# Fitting a helical minibinder to the molybdopterin synthase sulfur carrier subunit

How do you cover a surface that is part grease and part charge? That was the problem posed by our target, the sulfur carrier subunit of a bacterial molybdopterin synthase. At this site, nonpolar side chains lay among acids, bases and exposed loop backbone, and a polar group that gives up its water generally needs another partner.

Every structure and effect on binding described here came from computation, with no experimental measurement behind it.

The target sequence was: MSASTIRTTMTVGVLFFAQLRDRVGADELAVSLPSGSTGADLVEWLSQRDPTVRDLLRVSRLAINGEYAARDRVLHNGDEAAVIPPVSGG

The starting binder, 74 residues long, was: SLNEALIDFYNSLSKDIPQEPAIEFLAFLLRVARGVTEEGIEELQRTFSEFPGISEESRRLFREVIEALERRLQ

Modelled complex:
């Protein structure tokens, strides 16, 4: 099938935990990505949106629909991605 | 909202216990939130009660999470 002739998009809900919530200035965001995008593509999209959190995003864990996911996990429409940075010390 | 409660709760919990078990519990919470049942809520409460060293702030925030989940049973 030649579905790739017209790029479709999908929407992923993103939740920001710990210092990411404060740095981003939002609890959550709806992100539109090309169908077939991965966790890595989501992280790059977020990094382009706010370059100040790029390094923190790079070391953050992803949980997709409540499951830890490697950056090569393919995302699907309606997925919920929790972005969980390492705990910052005092 | 449920998402606000989840975020506030995890941010508090991660100060009380090591990050790995806190993230594991958050993942469990997120899975229950996708399809809320009484059994799922009960398992969350049982698991939470087994953590040592939980602050009063985390206990309060967990109650808010549970209340938010209970509203979604319907």

The binder met the target with its first two helices. Each trial made one substitution in the working design, meaning the best binder predicted up to that point.

## Histidine in place of Asn3

Let's begin in the binder's first helix, where histidine in place of Asn3 was predicted to make binding weaker. Asparagine had rested against target Leu15 and hydrogen-bonded to target Glu28. Histidine kept only the packing, and the salt bridge from binder Asp8 to target Arg21 also disappeared. Those polar losses probably explained the result, and Asn3 stayed.

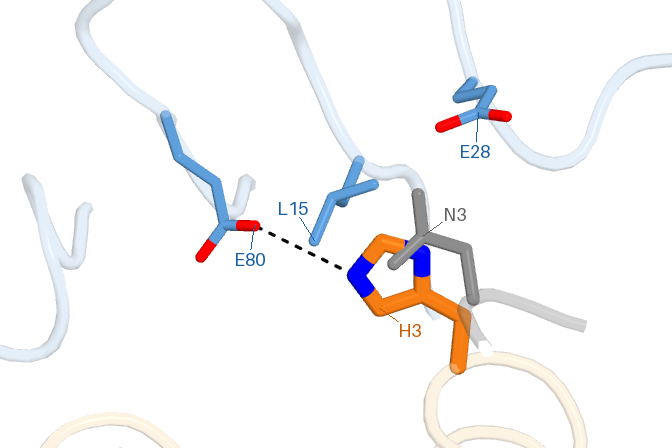
Histidine (orange) in place of binder Asn3 (gray), with target Leu15, Glu28 and Glu80 in blue. Here and below, any dashes link polar atoms that lie close in one sampled model; a bond that most other predictions lack is treated as absent in the text.

## Tryptophan in place of Gln19

In the second helix, tryptophan in place of Gln19 meant a predicted loss for complex formation. Glutamine had hydrogen-bonded to the target backbone at Pro85 and Val87 while lying against Pro86 and Val87. Tryptophan touched target Arg61, Pro85 and Pro86 but made neither bond. A large ring was apparently a poor exchange for a well-placed amide.

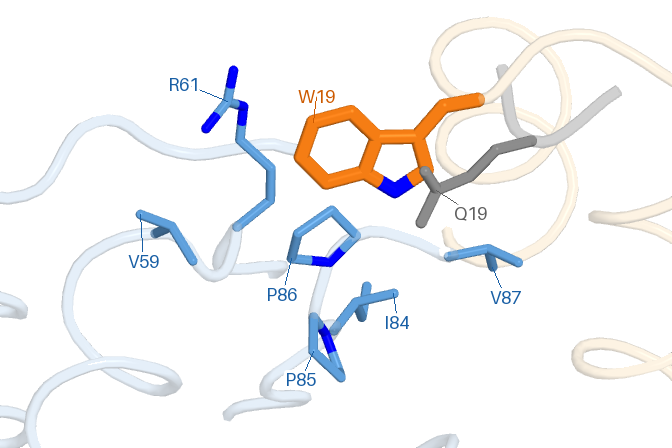
Tryptophan in place of binder Gln19, with target Arg61, Pro85, Pro86 and Val87.

## Serine in place of Glu20

Compared with the working design, the variant with serine in place of Glu20 was expected to be the weaker binder. This second-helix glutamate had formed a salt bridge with target Arg61, whereas the short, neutral serine only grazed target Tyr68. Binder Gln19 also lost its bond to the backbone of target Val87, so the cost may have extended beyond the charge pair.

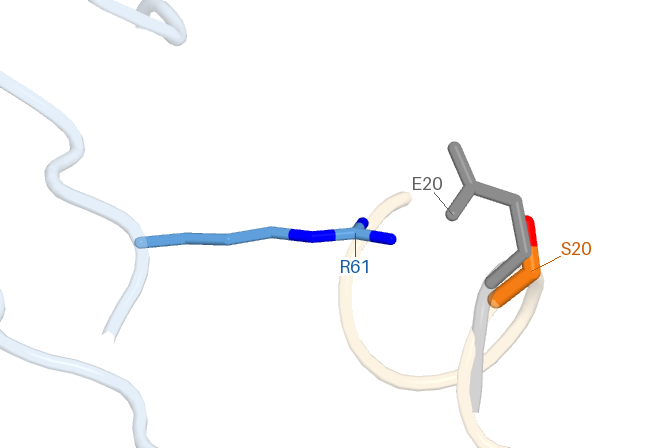
Serine in place of binder Glu20, with target Arg61.

## Arginine in place of Leu26

Arginine in place of Leu26 made predicted binding much weaker. From the second helix, leucine had nestled against target Phe17 and Ile84, two nonpolar strand residues. The arginine could not be placed reliably, so I can't describe its contacts. A reasonable inference is that this greasy patch had no way to accommodate a long, charged side chain.

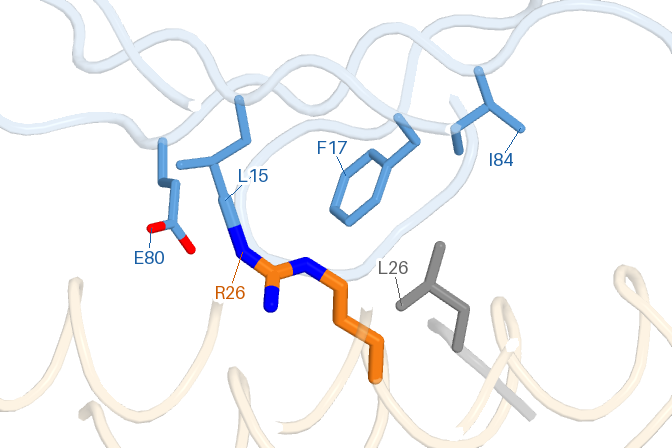
Arginine in place of binder Leu26, with target Leu15, Phe17, Glu80 and Ile84.

## Isoleucine in place of Leu6

For isoleucine in place of Leu6, the computed consequence was a large gain in binding. Leucine, in the first helix, had scarcely reached target Phe17, while isoleucine packed against it. The two are isomers, but isoleucine branches closer to the backbone, and that shape may have fitted the ring better. Ile6 entered the working design.

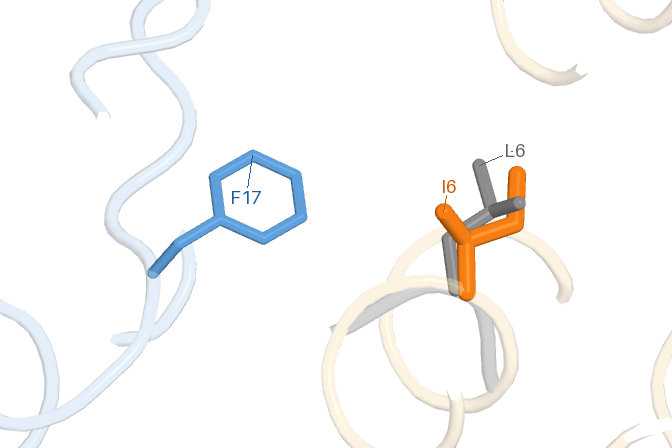
Isoleucine in place of binder Leu6, with target Phe17.

## Valine in place of Ile23

Against this updated design, the variant with valine in place of Ile23 was predicted to bind about equally well. Both side chains reached from the second helix to target Tyr68 and Ile84, and binder Ile7 picked up a contact with target Leu15. One carbon fewer seemed tolerable with those partners retained, but it brought no clear advantage, so Ile23 remained.

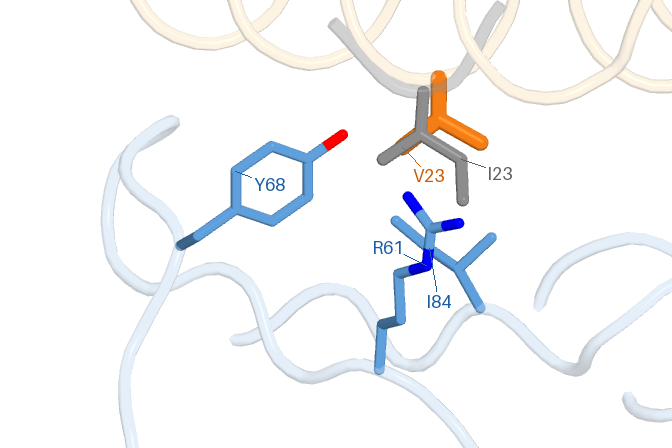
Valine in place of binder Ile23, with target Arg61, Tyr68 and Ile84.

## Aspartate in place of Ile6

Aspartate in place of Ile6 was predicted to weaken binding greatly. Where isoleucine had leaned on target Phe17, no dependable arrangement emerged for aspartate. A carboxylate is costly to strip of water, and a phenyl ring offers little in return, which plausibly accounted for the drop. The working design kept Ile6.

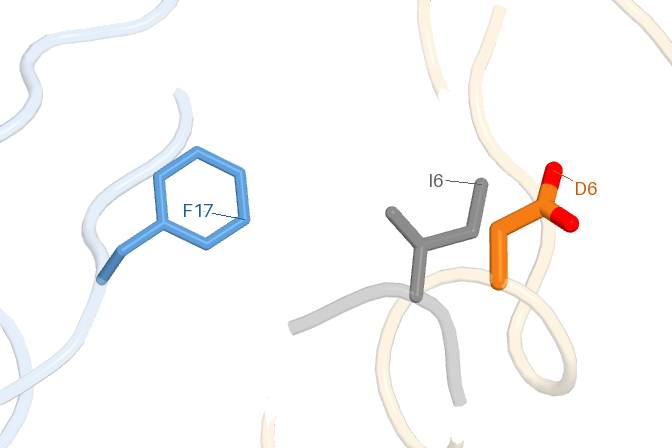
Aspartate in place of binder Ile6, with target Phe17.

## Arginine in place of Ile7

One residue along, arginine in place of Ile7 brought a large predicted loss in complex formation. Isoleucine had fitted against target Phe17, Arg21 and Asp27. Arginine still touched Phe17 and even formed a salt bridge with Asp27, but it carried positive charge close to Arg21.

Meanwhile, binder Asp8 lost its salt bridge to target Arg21, and binder Gln19 its bond to the backbone of target Pro85. Repulsion and these disruptions probably outweighed the new pairing.

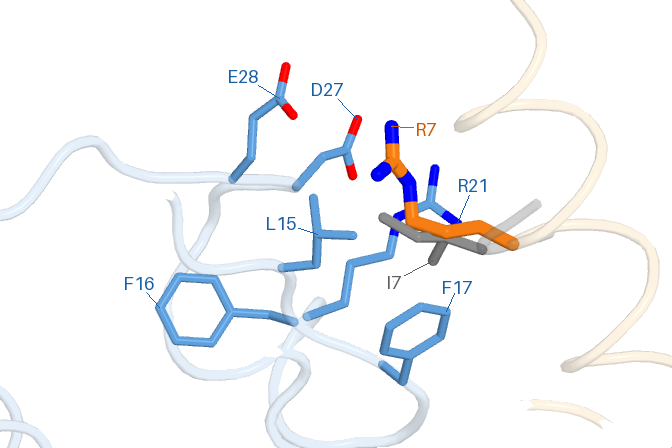
Arginine in place of binder Ile7, with target Phe17, Arg21 and Asp27.

## Lysine in place of Glu4

Relative to the working design, the variant with lysine in place of Glu4 was computed to be the stronger binder. The first-helix glutamate had sat near another negative charge, target Asp27. Lysine only brushed that aspartate, so the likely benefit was relief from repulsion. Although a hydrogen bond from the backbone of binder Glu24 to target Tyr68 was lost, Lys4 was carried forward.

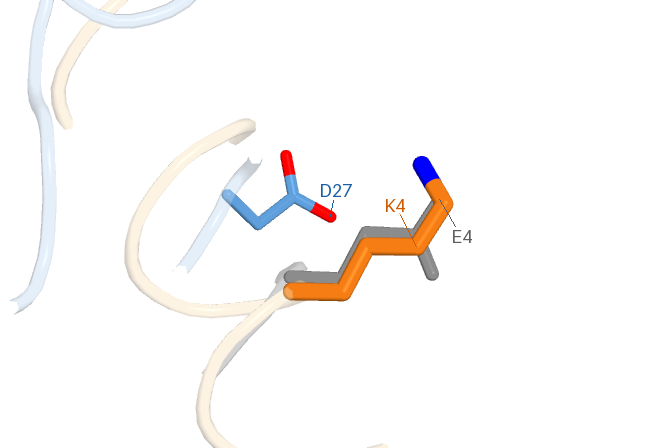
Lysine in place of binder Glu4, with target Asp27.

## Arginine in place of Gln19

Arginine in place of Gln19 made modelled binding weaker. It preserved the packing against target Pro86 and Val87, while the backbone hydrogen bonds shifted from target Pro85 and Val87 to Ile84 and Pro85. Binder Glu24 even regained its backbone bond to target Tyr68. However, the new positive charge lay near target Arg61, and that repulsion may have tipped the balance. Gln19 stayed.

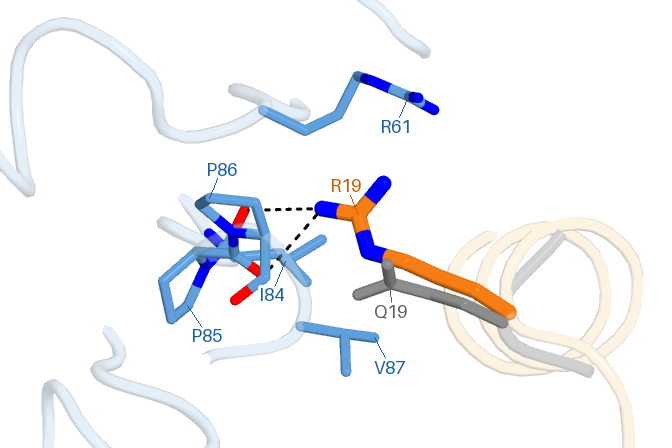
Arginine in place of binder Gln19, with target Arg61 and Ile84 through Val87.

## Leucine in place of Ala27

The predicted consequence of leucine in place of Ala27 was a gain in complex formation. Alanine, in the second helix, had made only glancing contact with target Gly66. Leucine spread across target Ala63, Gly66 and Tyr68, presumably covering surface that a methyl group could not reach. Binder Ile6 no longer packed against target Phe17, but Leu27 joined the working design all the same.

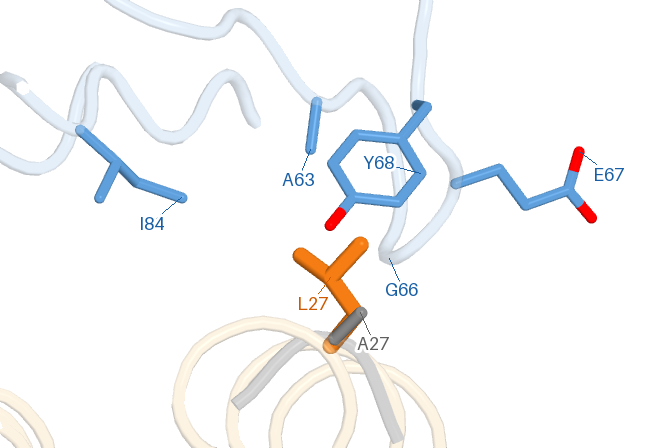
Leucine in place of binder Ala27, with target Ala63, Gly66 and Tyr68.

## Aspartate in place of Glu24

Set beside that design, the variant with aspartate in place of Glu24 was expected to be about as good a binder. The glutamate, also in the second helix, had no consistent target partner at this stage, while aspartate hydrogen-bonded to target Tyr68. Such a bond may merely have replaced one to water. Glu24 was retained.

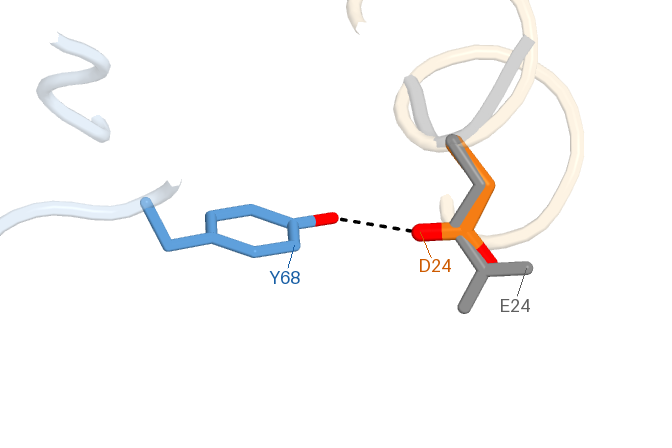
Aspartate in place of binder Glu24, with target Tyr68.

## Aspartate in place of Asn11

Back in the first helix, aspartate in place of Asn11 left predicted binding essentially unchanged. It kept asparagine's hydrogen bond to the backbone of target Ala18, added packing there, and formed a salt bridge with target Arg21. The contacts alone did not explain the tie, though dehydrating the charge may have offset the additions. Asn11 remained.

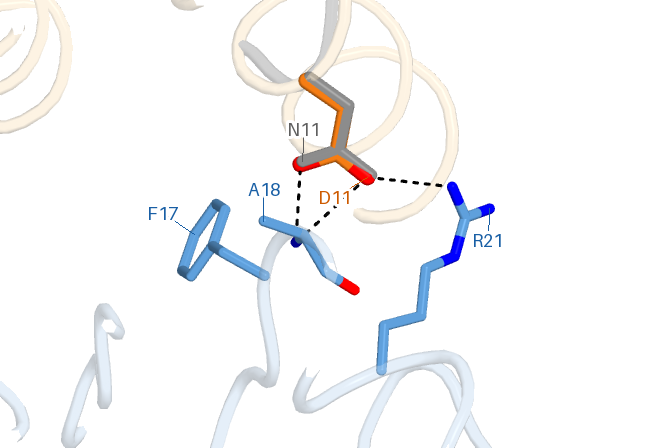
Aspartate in place of binder Asn11, with target Phe17, Ala18 and Arg21.

## Glutamate in place of Ile7

With glutamate in place of Ile7, the computed effect on complex formation was a large loss. Like isoleucine, it touched target Phe17, Arg21 and Asp27. It paired with Arg21 but put negative charge beside Asp27, and binder Asn3 lost its packing against target Glu28.

Recall arginine at this position. With opposite target charges on either side, each charged replacement met a like charge, which suggests why neutral isoleucine suited the spot.

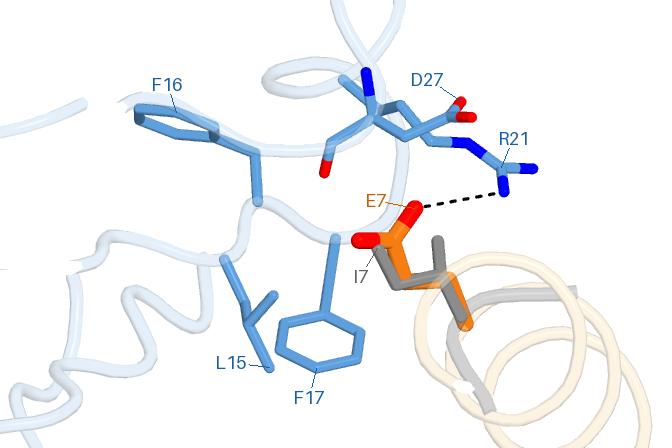
Glutamate in place of binder Ile7, with target Phe17, Arg21 and Asp27.

## Glutamine in place of Leu27

Versus the working design, the variant with glutamine in place of Leu27 was predicted to bind about as well. Glutamine kept leucine's contacts with target Ala63 and Gly66, but both it and binder Ile23 lost their packing against target Tyr68. Binder Ile6, meanwhile, returned to target Phe17. These shifts may have cancelled out, and Leu27 stayed.

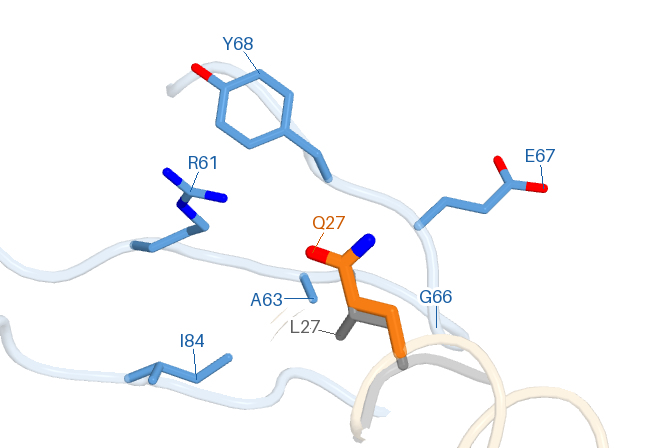
Glutamine in place of binder Leu27, with target Ala63, Gly66 and Tyr68.

## Proline in place of Asn3

Proline in place of Asn3 made no clear difference to modelled binding. It still rested against target Glu28 but gave up asparagine's hydrogen bond there and its contact with target Leu15. Proline is often comfortable near the start of a helix, which may have compensated. The tie also suggested that losing this bond was not the whole explanation for histidine's result. Asn3 was kept.

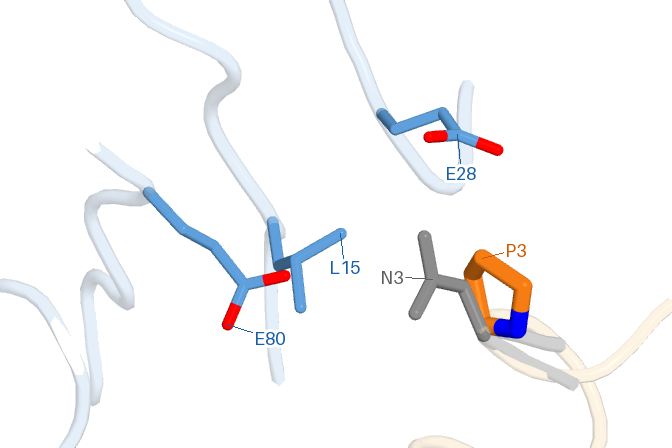
Proline in place of binder Asn3, with target Leu15, Glu28 and Glu80.

## The resulting design and what the target wants

The best design overall carried isoleucine in place of Leu6, lysine in place of Glu4 and leucine in place of Ala27. It was predicted to bind far better than the starting design, through a confidently modelled interface.

Its sequence was: SLNKAIIDFYNSLSKDIPQEPAIEFLLFLLRVARGVTEEGIEELQRTFSEFPGISEESRRLFREVIEALERRLQ

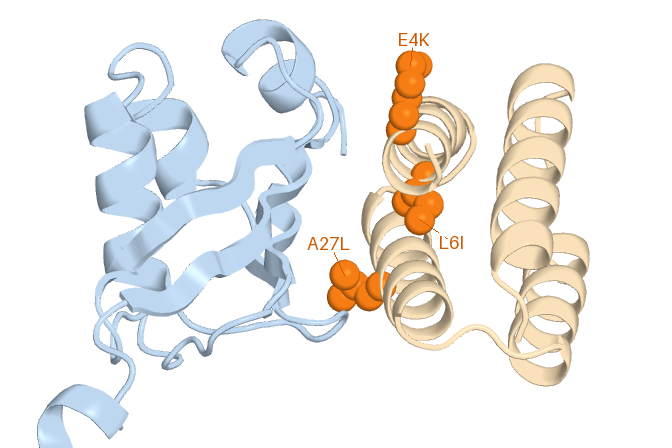
The whole final complex, with the target in pale blue, the binder in pale orange and the side chains that differ from the start as orange spheres.

So what should you take away? The predictions favored a nonpolar center, with binder Ile7, Tyr10, Ile23 and Leu26 collectively covering target Phe17 and Ile84. Valine also served at position 23. Isoleucine was preferred at position 6, although its packing against Phe17 was absent from the final model. At binder position 27, reach seemed to count, since leucine outdid alanine and glutamine roughly matched leucine.

Around that center, the predictions favored matched polar partners: binder Gln19 for the target's loop backbone, Glu20 for target Arg61, and Asn3 near target Glu28, where proline was also tolerated. Binder Asn11 bonded to the backbone of target Ala18, as aspartate could too. Binder Asp8, Arg31 and Arg34 engaged target Arg21, Gly66 and Asn65 respectively, but like Tyr10 they were never varied.

Finally, the predictions argued against aspartate at binder position 6, either charge at 7, arginine at 26, histidine at 3, and tryptophan or arginine at 19. An extra hydrogen bond or salt bridge did not reliably help. They favored keeping the center uncharged and like charges apart, as with lysine instead of glutamate at binder position 4.